Reshaping a minibinder for an oyster C1q domain protein

The target is a C1q domain-containing protein from the oyster family, Ostreidae. Its binding site is a patch of loops and neighbouring strands, with hydrophobic, polar and charged side chains close together.

The target sequence is: MVNKRLLQTSPTNINQIVAFHALMSSNTPDITAEHTLRFDMVKTNIGNGYHPATGVFIVPVTGVYVFTWTIREDVHNYHTTQLMKNTEAVDVVHLSPNGRIGEVTGIAVFMANEGDDVFVETYTQFNAGYISSYPAGRSSFSGWKLA

The starting design is a 94-residue minibinder: GFPFWMSRSDYTPAQIMRAAYDFLDYLQRKVIAARREARRRGEDPDRAEVELTDRDIAIKRYFLRNLSPFGRRKFLKHFKEILGPYLVQKELLQ

Here is the predicted structure of the unmutated complex.
Amino acid sequence: MVNKRLLQTSPTNINQIVAFHALMSSNTPDITAEHTLRFDMVKTNIGNGYHPATGVFIVPVTGVYVFTWTIREDVHNYHTTQLMKNTEAVDVVHLSPNGRIGEVTGIAVFMANEGDDVFVETYTQFNAGYISSYPAGRSSFSGWKLA
Amino acid sequence: GFPFWMSRSDYTPAQIMRAAYDFLDYLQRKVIAARREARRRGEDPDRAEVELTDRDIAIKRYFLRNLSPFGRRKFLKHFKEILGPYLVQKELLQ
């Protein structure tokens, strides 16, 4: 079936609400460097910019955006994760929980243009094991447009 | 047949990129459906099989022709990651 809406969009609306919130439904396998994290459990996707198959948010309207990502680590796992805009690492967080379960949240605010891809990716170093996501606490990726 | 929107040449690069990612989500749904069906039959979902239709293949070709070199590389990377374990038509992973 042809999906005309993919390339025949409504007129641009600067005031259009854009927001997404996605969780990991389960732990990842062991992951290492330069791996895009997929948050497959979509809770909110207004503006249809978030794509769960790839874990990539494609900016639907140029504007200023807030993004957050939360990474949970079990006892012996650690990862360094970056928020990427296209090829640029906008911000980085790291968690090595030292014998306990822990969570770290990154927050970044920046101008993004329509068509930019924004995603969470592990850094080239400082990664071991799996990223944790359980019903009692999930790893997540979210964002919304301010203006 | 080809989707009507694929015959236009005035789409912006951003529109084409967004559509490519929508197509990747569609492909993931095919994989999820195939895995679910395998589970219903008592079969290993990790060995589920997906076969792309002529329409699916035409859409893939459209994106290979119309994405920028960077966008095409990213599209192909995701295509292989999503379908590689499941796709019957292995030649399409090239």

The binder meets the site mainly through its first and third helices. The first lies across target residues H51 to I58, while the third reaches the target's R38, T54, T87 and D117. Every structure and binding outcome here is computed rather than measured.

The first candidate, F70Y with G71M, is predicted to associate with the target far more readily than the starting design. Both swaps sit in the third helix. F70 rests against target T87, and tyrosine keeps that contact while adding a hydrogen bond to the backbone of target N86. M71 grazes target D117, where glycine has no steady partner. The binder also shifts, and its W5 and Y11 lose contacts near the target's N-terminus. Neither swap can take sole credit, and both carry forward.

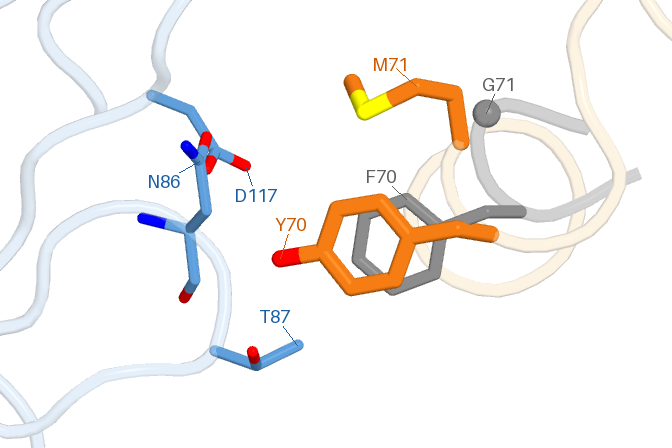
F70Y and G71M beside target N86, T87 and D117, with old side chains in gray, new ones in orange and target residues in blue. Here and below, any dashes link polar atoms that lie close in one sampled model; only those that persist from model to model count as bonds in the text.

With K77V and H78N, also in the third helix, predicted affinity sinks far below that of the best design so far. Valine gives up a faint contact with target E34. Asparagine still lies against target T54 and adds a hydrogen bond to target R38, but that may be poor compensation for losing the histidine ring. Both swaps are dropped.

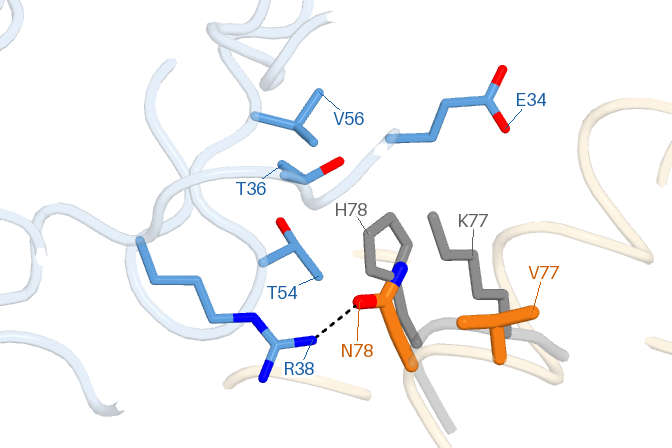
K77V and H78N with target E34, R38 and T54.

The thing to know about W5D with I32E is that the pair strengthens the modelled interaction. Binder position 5, in a loop, has no steady target contact before or after. In the first helix, glutamate replaces an isoleucine with no regular partner and forms a salt bridge to target R38, while binder M17 settles against target I58. The new charge pair is a likely explanation, though it is not tested alone. Both swaps stay.

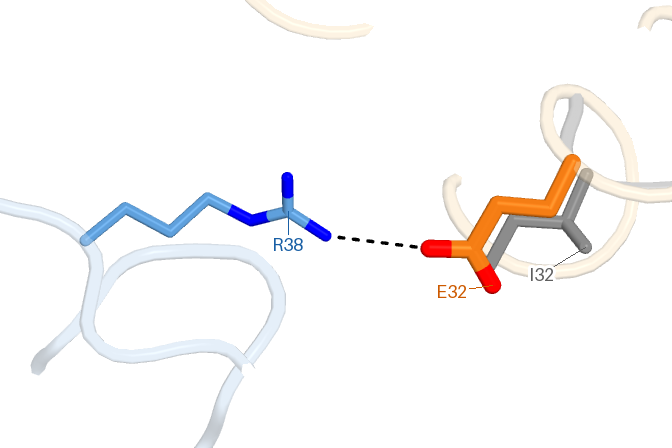
I32E beside target R38.

If the binder is given Y70R, it is expected to bind the target better. By now Y70 hydrogen bonds to the target's D117 as well as its N86 backbone. Arginine still lies along target N86 and T87, and meets D117 with a salt bridge. A positive charge probably suits this acidic neighbour better than a neutral hydroxyl does. R70 carries forward.

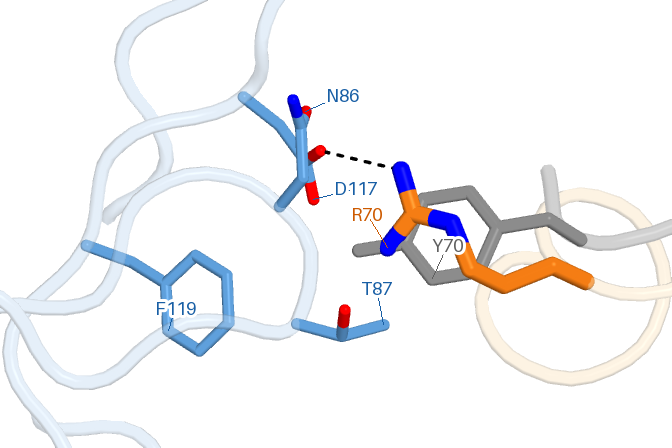
Y70R with target N86, T87, D117 and F119.

Swapping in H78T is predicted to leave a much weaker binder. Threonine touches target T54 just as histidine does, and binder R18 even gains a hydrogen bond to the backbone of target N48, so the contacts alone do not explain the drop. Perhaps a short side chain covers this surface less fully than a flat ring. H78 stays.

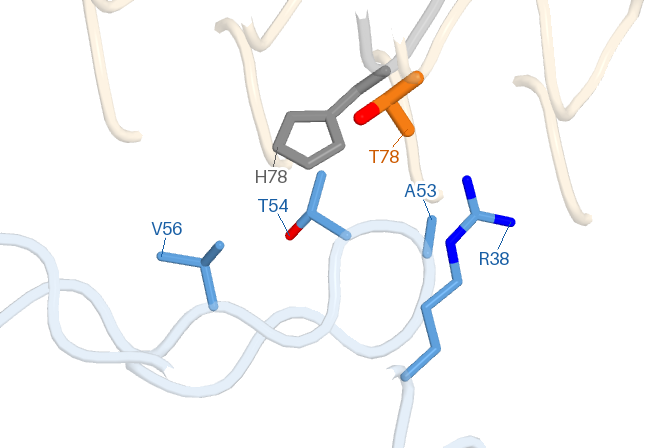
H78T with target R38, A53, T54 and V56.

The candidate carrying Y21H and R70K behaves in the predictions as a badly compromised binder. In the best design so far, Y21 in the first helix nestles among target H51, T54, V56 and I58, and R70 pairs with target D117. The variant cannot be placed reliably on the target, so its contacts are unknown. Either the smaller ring or lysine's shorter reach could be responsible, and neither swap is kept.

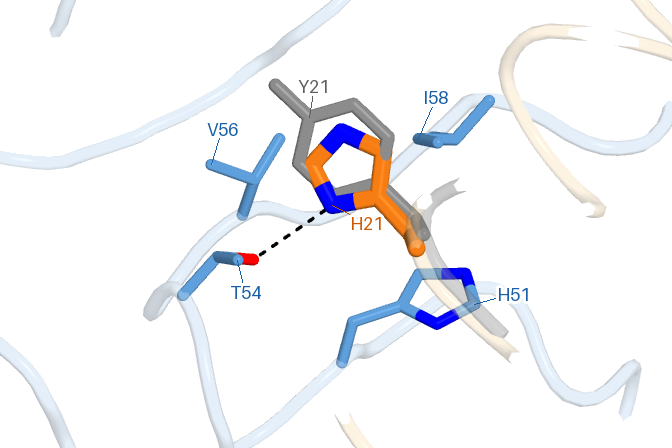
Y21H with target H51, T54, V56 and I58.

The M17T variant is predicted to associate more readily than the best design so far. Methionine, in the first helix, touches target I58 and G115, while threonine touches only I58. Losing a contact is no explanation in itself, but a compact side chain may sit more comfortably against these strands. T17 joins the design.

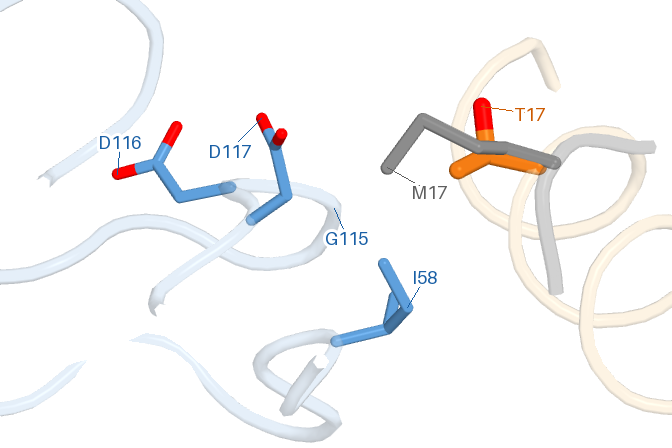
M17T with target I58, G115, D116 and D117.

For R18L with Y21H, computed affinity falls far below that of the best design so far. R18, in the first helix, only brushes target H51, I58 and P60, whereas leucine leans on I58. H21 keeps the tyrosine's neighbours and adds a hydrogen bond to target T54. Y21H has now appeared in two poor candidates, which suggests that this partly hydrophobic patch prefers the larger, less polar ring, although neither candidate isolates it. Both swaps are discarded.

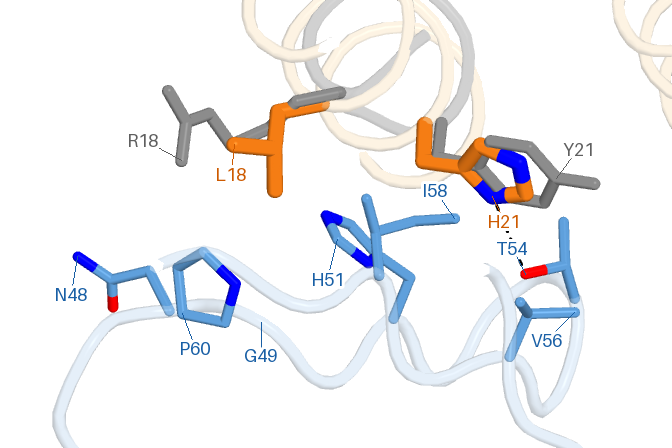
R18L and Y21H with target H51, T54, V56, I58 and P60.

The thing to know about L24E with K74R is that the pair greatly weakens the predicted interaction. Beforehand, L24 in the first helix rests on target T54, and K74 in the third forms a salt bridge with target D117. Afterwards, no trustworthy bound arrangement emerges. Putting a charge in place of a packed leucine could be costly, but the bulkier tip of arginine might also fit badly. L24 and K74 remain.

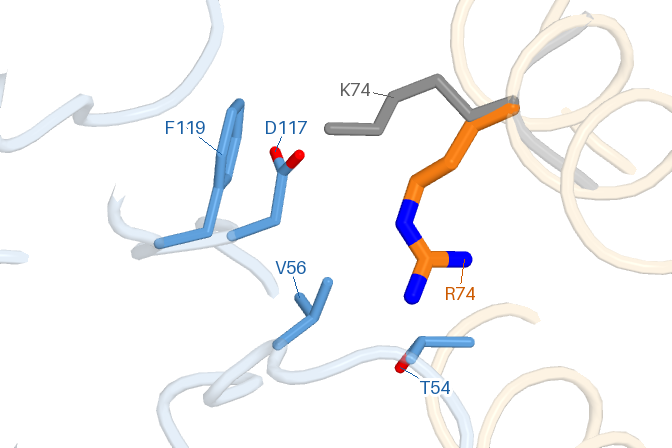
K74R, with the variant laid onto the earlier design's pose, near target T54, V56, D117 and F119.

Given R18Y and D22F in its first helix, the binder is expected to bind worse. Y18 trades arginine's glancing contacts for packing against target I58 and a hydrogen bond to target E114. F22 loses aspartate's hydrogen bond to target H51 and instead lies against the target's L6, N48 and H51, while binder D25 picks up a hydrogen bond to H51. These apparently richer contacts do not account for the decline, and the pair is set aside.

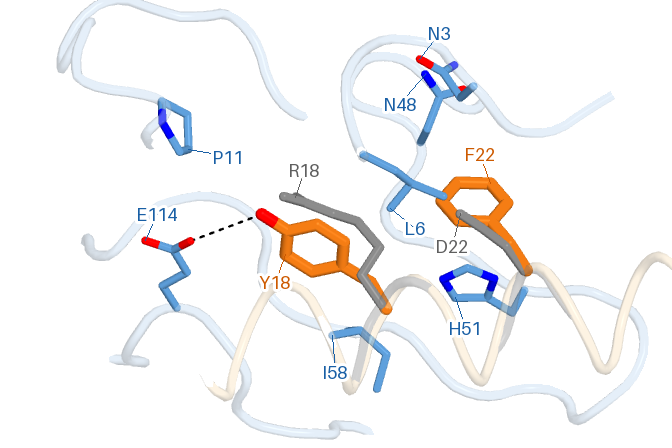
R18Y and D22F, with the old binder laid onto the new pose, near target L6, N48, H51, I58 and E114.

Swapping in A14R and R18K leaves a far weaker binder in the predictions. A14, early in the first helix, sits against target E114. Arginine there adds a hydrogen bond to that residue's backbone and reaches target G115, while K18 only skims target N48 and H51. Binder T17, however, loses contact with target I58, so the larger residue at 14 may be nudging the helix away. The two effects cannot be separated, and neither swap stays.

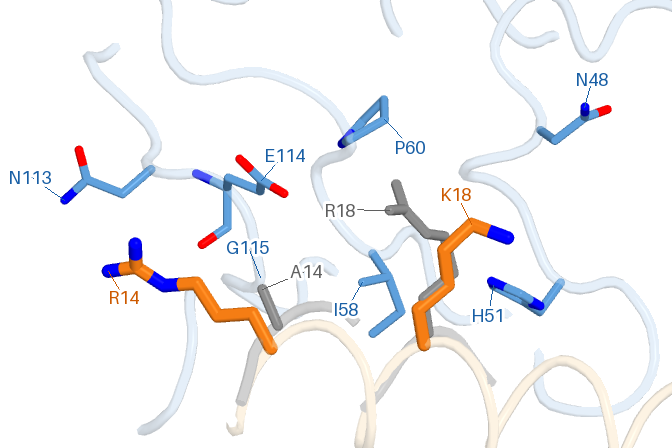
A14R and R18K with target N48, H51, I58, E114 and G115.

Variant K77E behaves, as modelled, about the same as the best design so far. Lysine makes only fleeting contact with target E34, and glutamate has no steady partner. Tolerating a charge reversal suggests that position 77 contributes little, and points to H78N as the likelier problem in the earlier pairing with K77V. The design keeps K77.

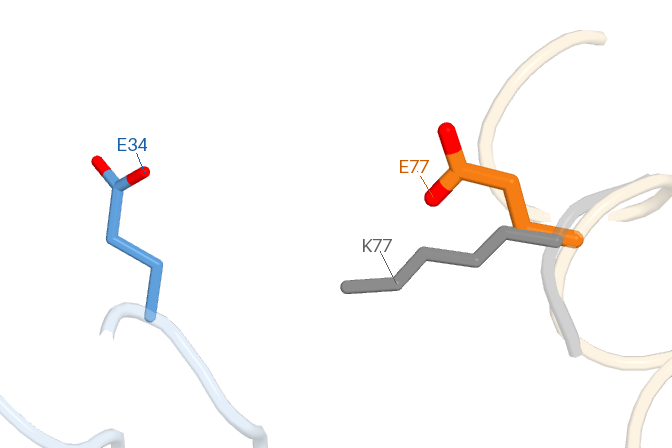
K77E beside target E34.

The H78Y variant is predicted to associate about as readily as the best design so far. Tyrosine preserves the contact with target T54, extends to target V56 and hydrogen bonds to target T36. The extra contacts bring no clear gain, but the contrast with threonine and asparagine supports the idea that a ring matters here. H78 is retained.

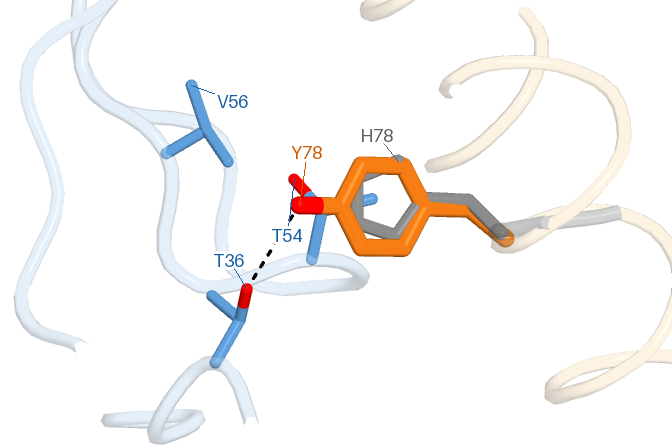
H78Y with target T36, T54 and V56.

The D25Y variant's predicted affinity drops far below that of the best design so far. From the first helix, aspartate fits against the target loop of H51, P52 and A53 and hydrogen bonds to the A53 backbone. Tyrosine keeps only the P52 contact, and binder L24 comes away from target T54. The ring is probably too large for a spot where a short acceptor can reach the backbone. D25 stays.

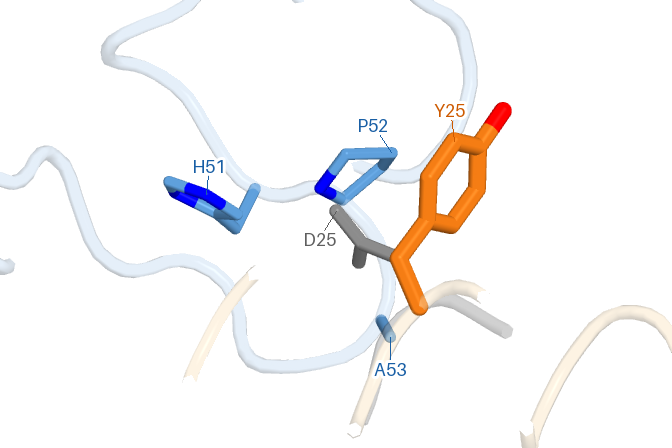
D25Y with target H51, P52 and A53.

The thing to know about T17W is that it sharply weakens the computed interaction. Tryptophan touches target I58 as threonine does, but over in the third helix, binder R70 loses its packing against target N86. Bulk at position 17 may disturb how the whole binder sits, which fits threonine faring better than both methionine and tryptophan. T17 is kept.

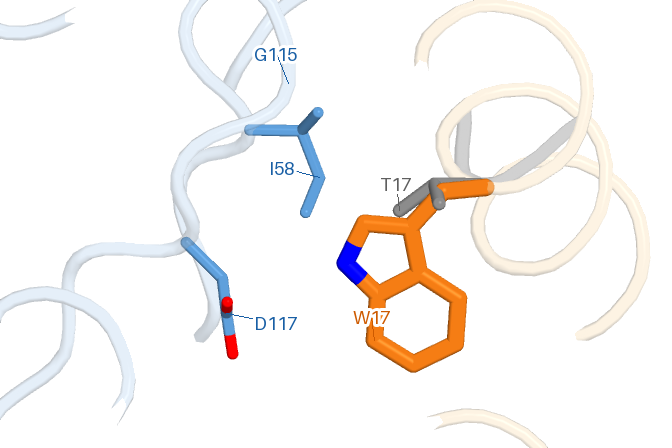
T17W with target I58, G115 and D117.

The best design overall carries W5D, M17T, I32E, F70R and G71M. It is predicted to bind far better than the start, with a confidently modelled interface.

Its sequence is: GFPFDMSRSDYTPAQITRAAYDFLDYLQRKVEAARREARRRGEDPDRAEVELTDRDIAIKRYFLRNLSPRMRRKFLKHFKEILGPYLVQKELLQ

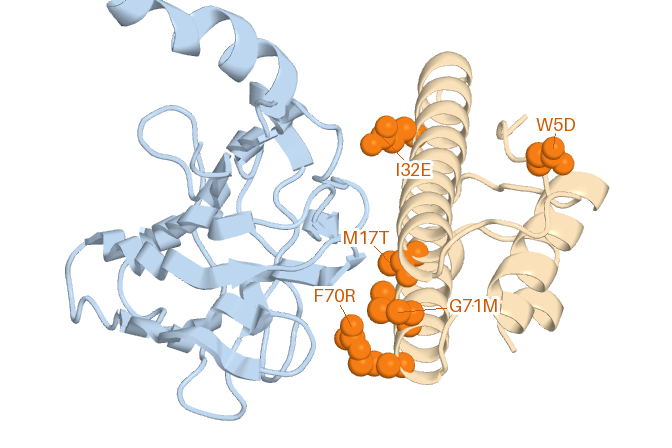
The whole final complex, with the target in pale blue, the binder in pale orange and side chains that differ from the start as orange spheres.

At the centre of this site, the predictions favor close packing around target H51, T54, V56 and I58. The binder supplies it with tyrosine at 21, leucine at 24, a compact threonine at 17 and a ring, either histidine or tyrosine, at 78. Aspartates at binder positions 22 and 25 add hydrogen bonds to the target's H51 and A53 backbone. Around that centre, the predictions favor complementary charges: binder E32 facing target R38, and binder R70 and K74 facing target D117, with binder M71 packed alongside.

They disfavor bulky aromatics at binder positions 17 and 25, and short polar side chains at 78. Histidine at 21, glutamate at 24 and arginine at 14 also look risky, though each appears only with another swap. On this target, an extra hydrogen bond is no guarantee of better predicted binding, and the size of the side chain that makes it seems to matter at least as much.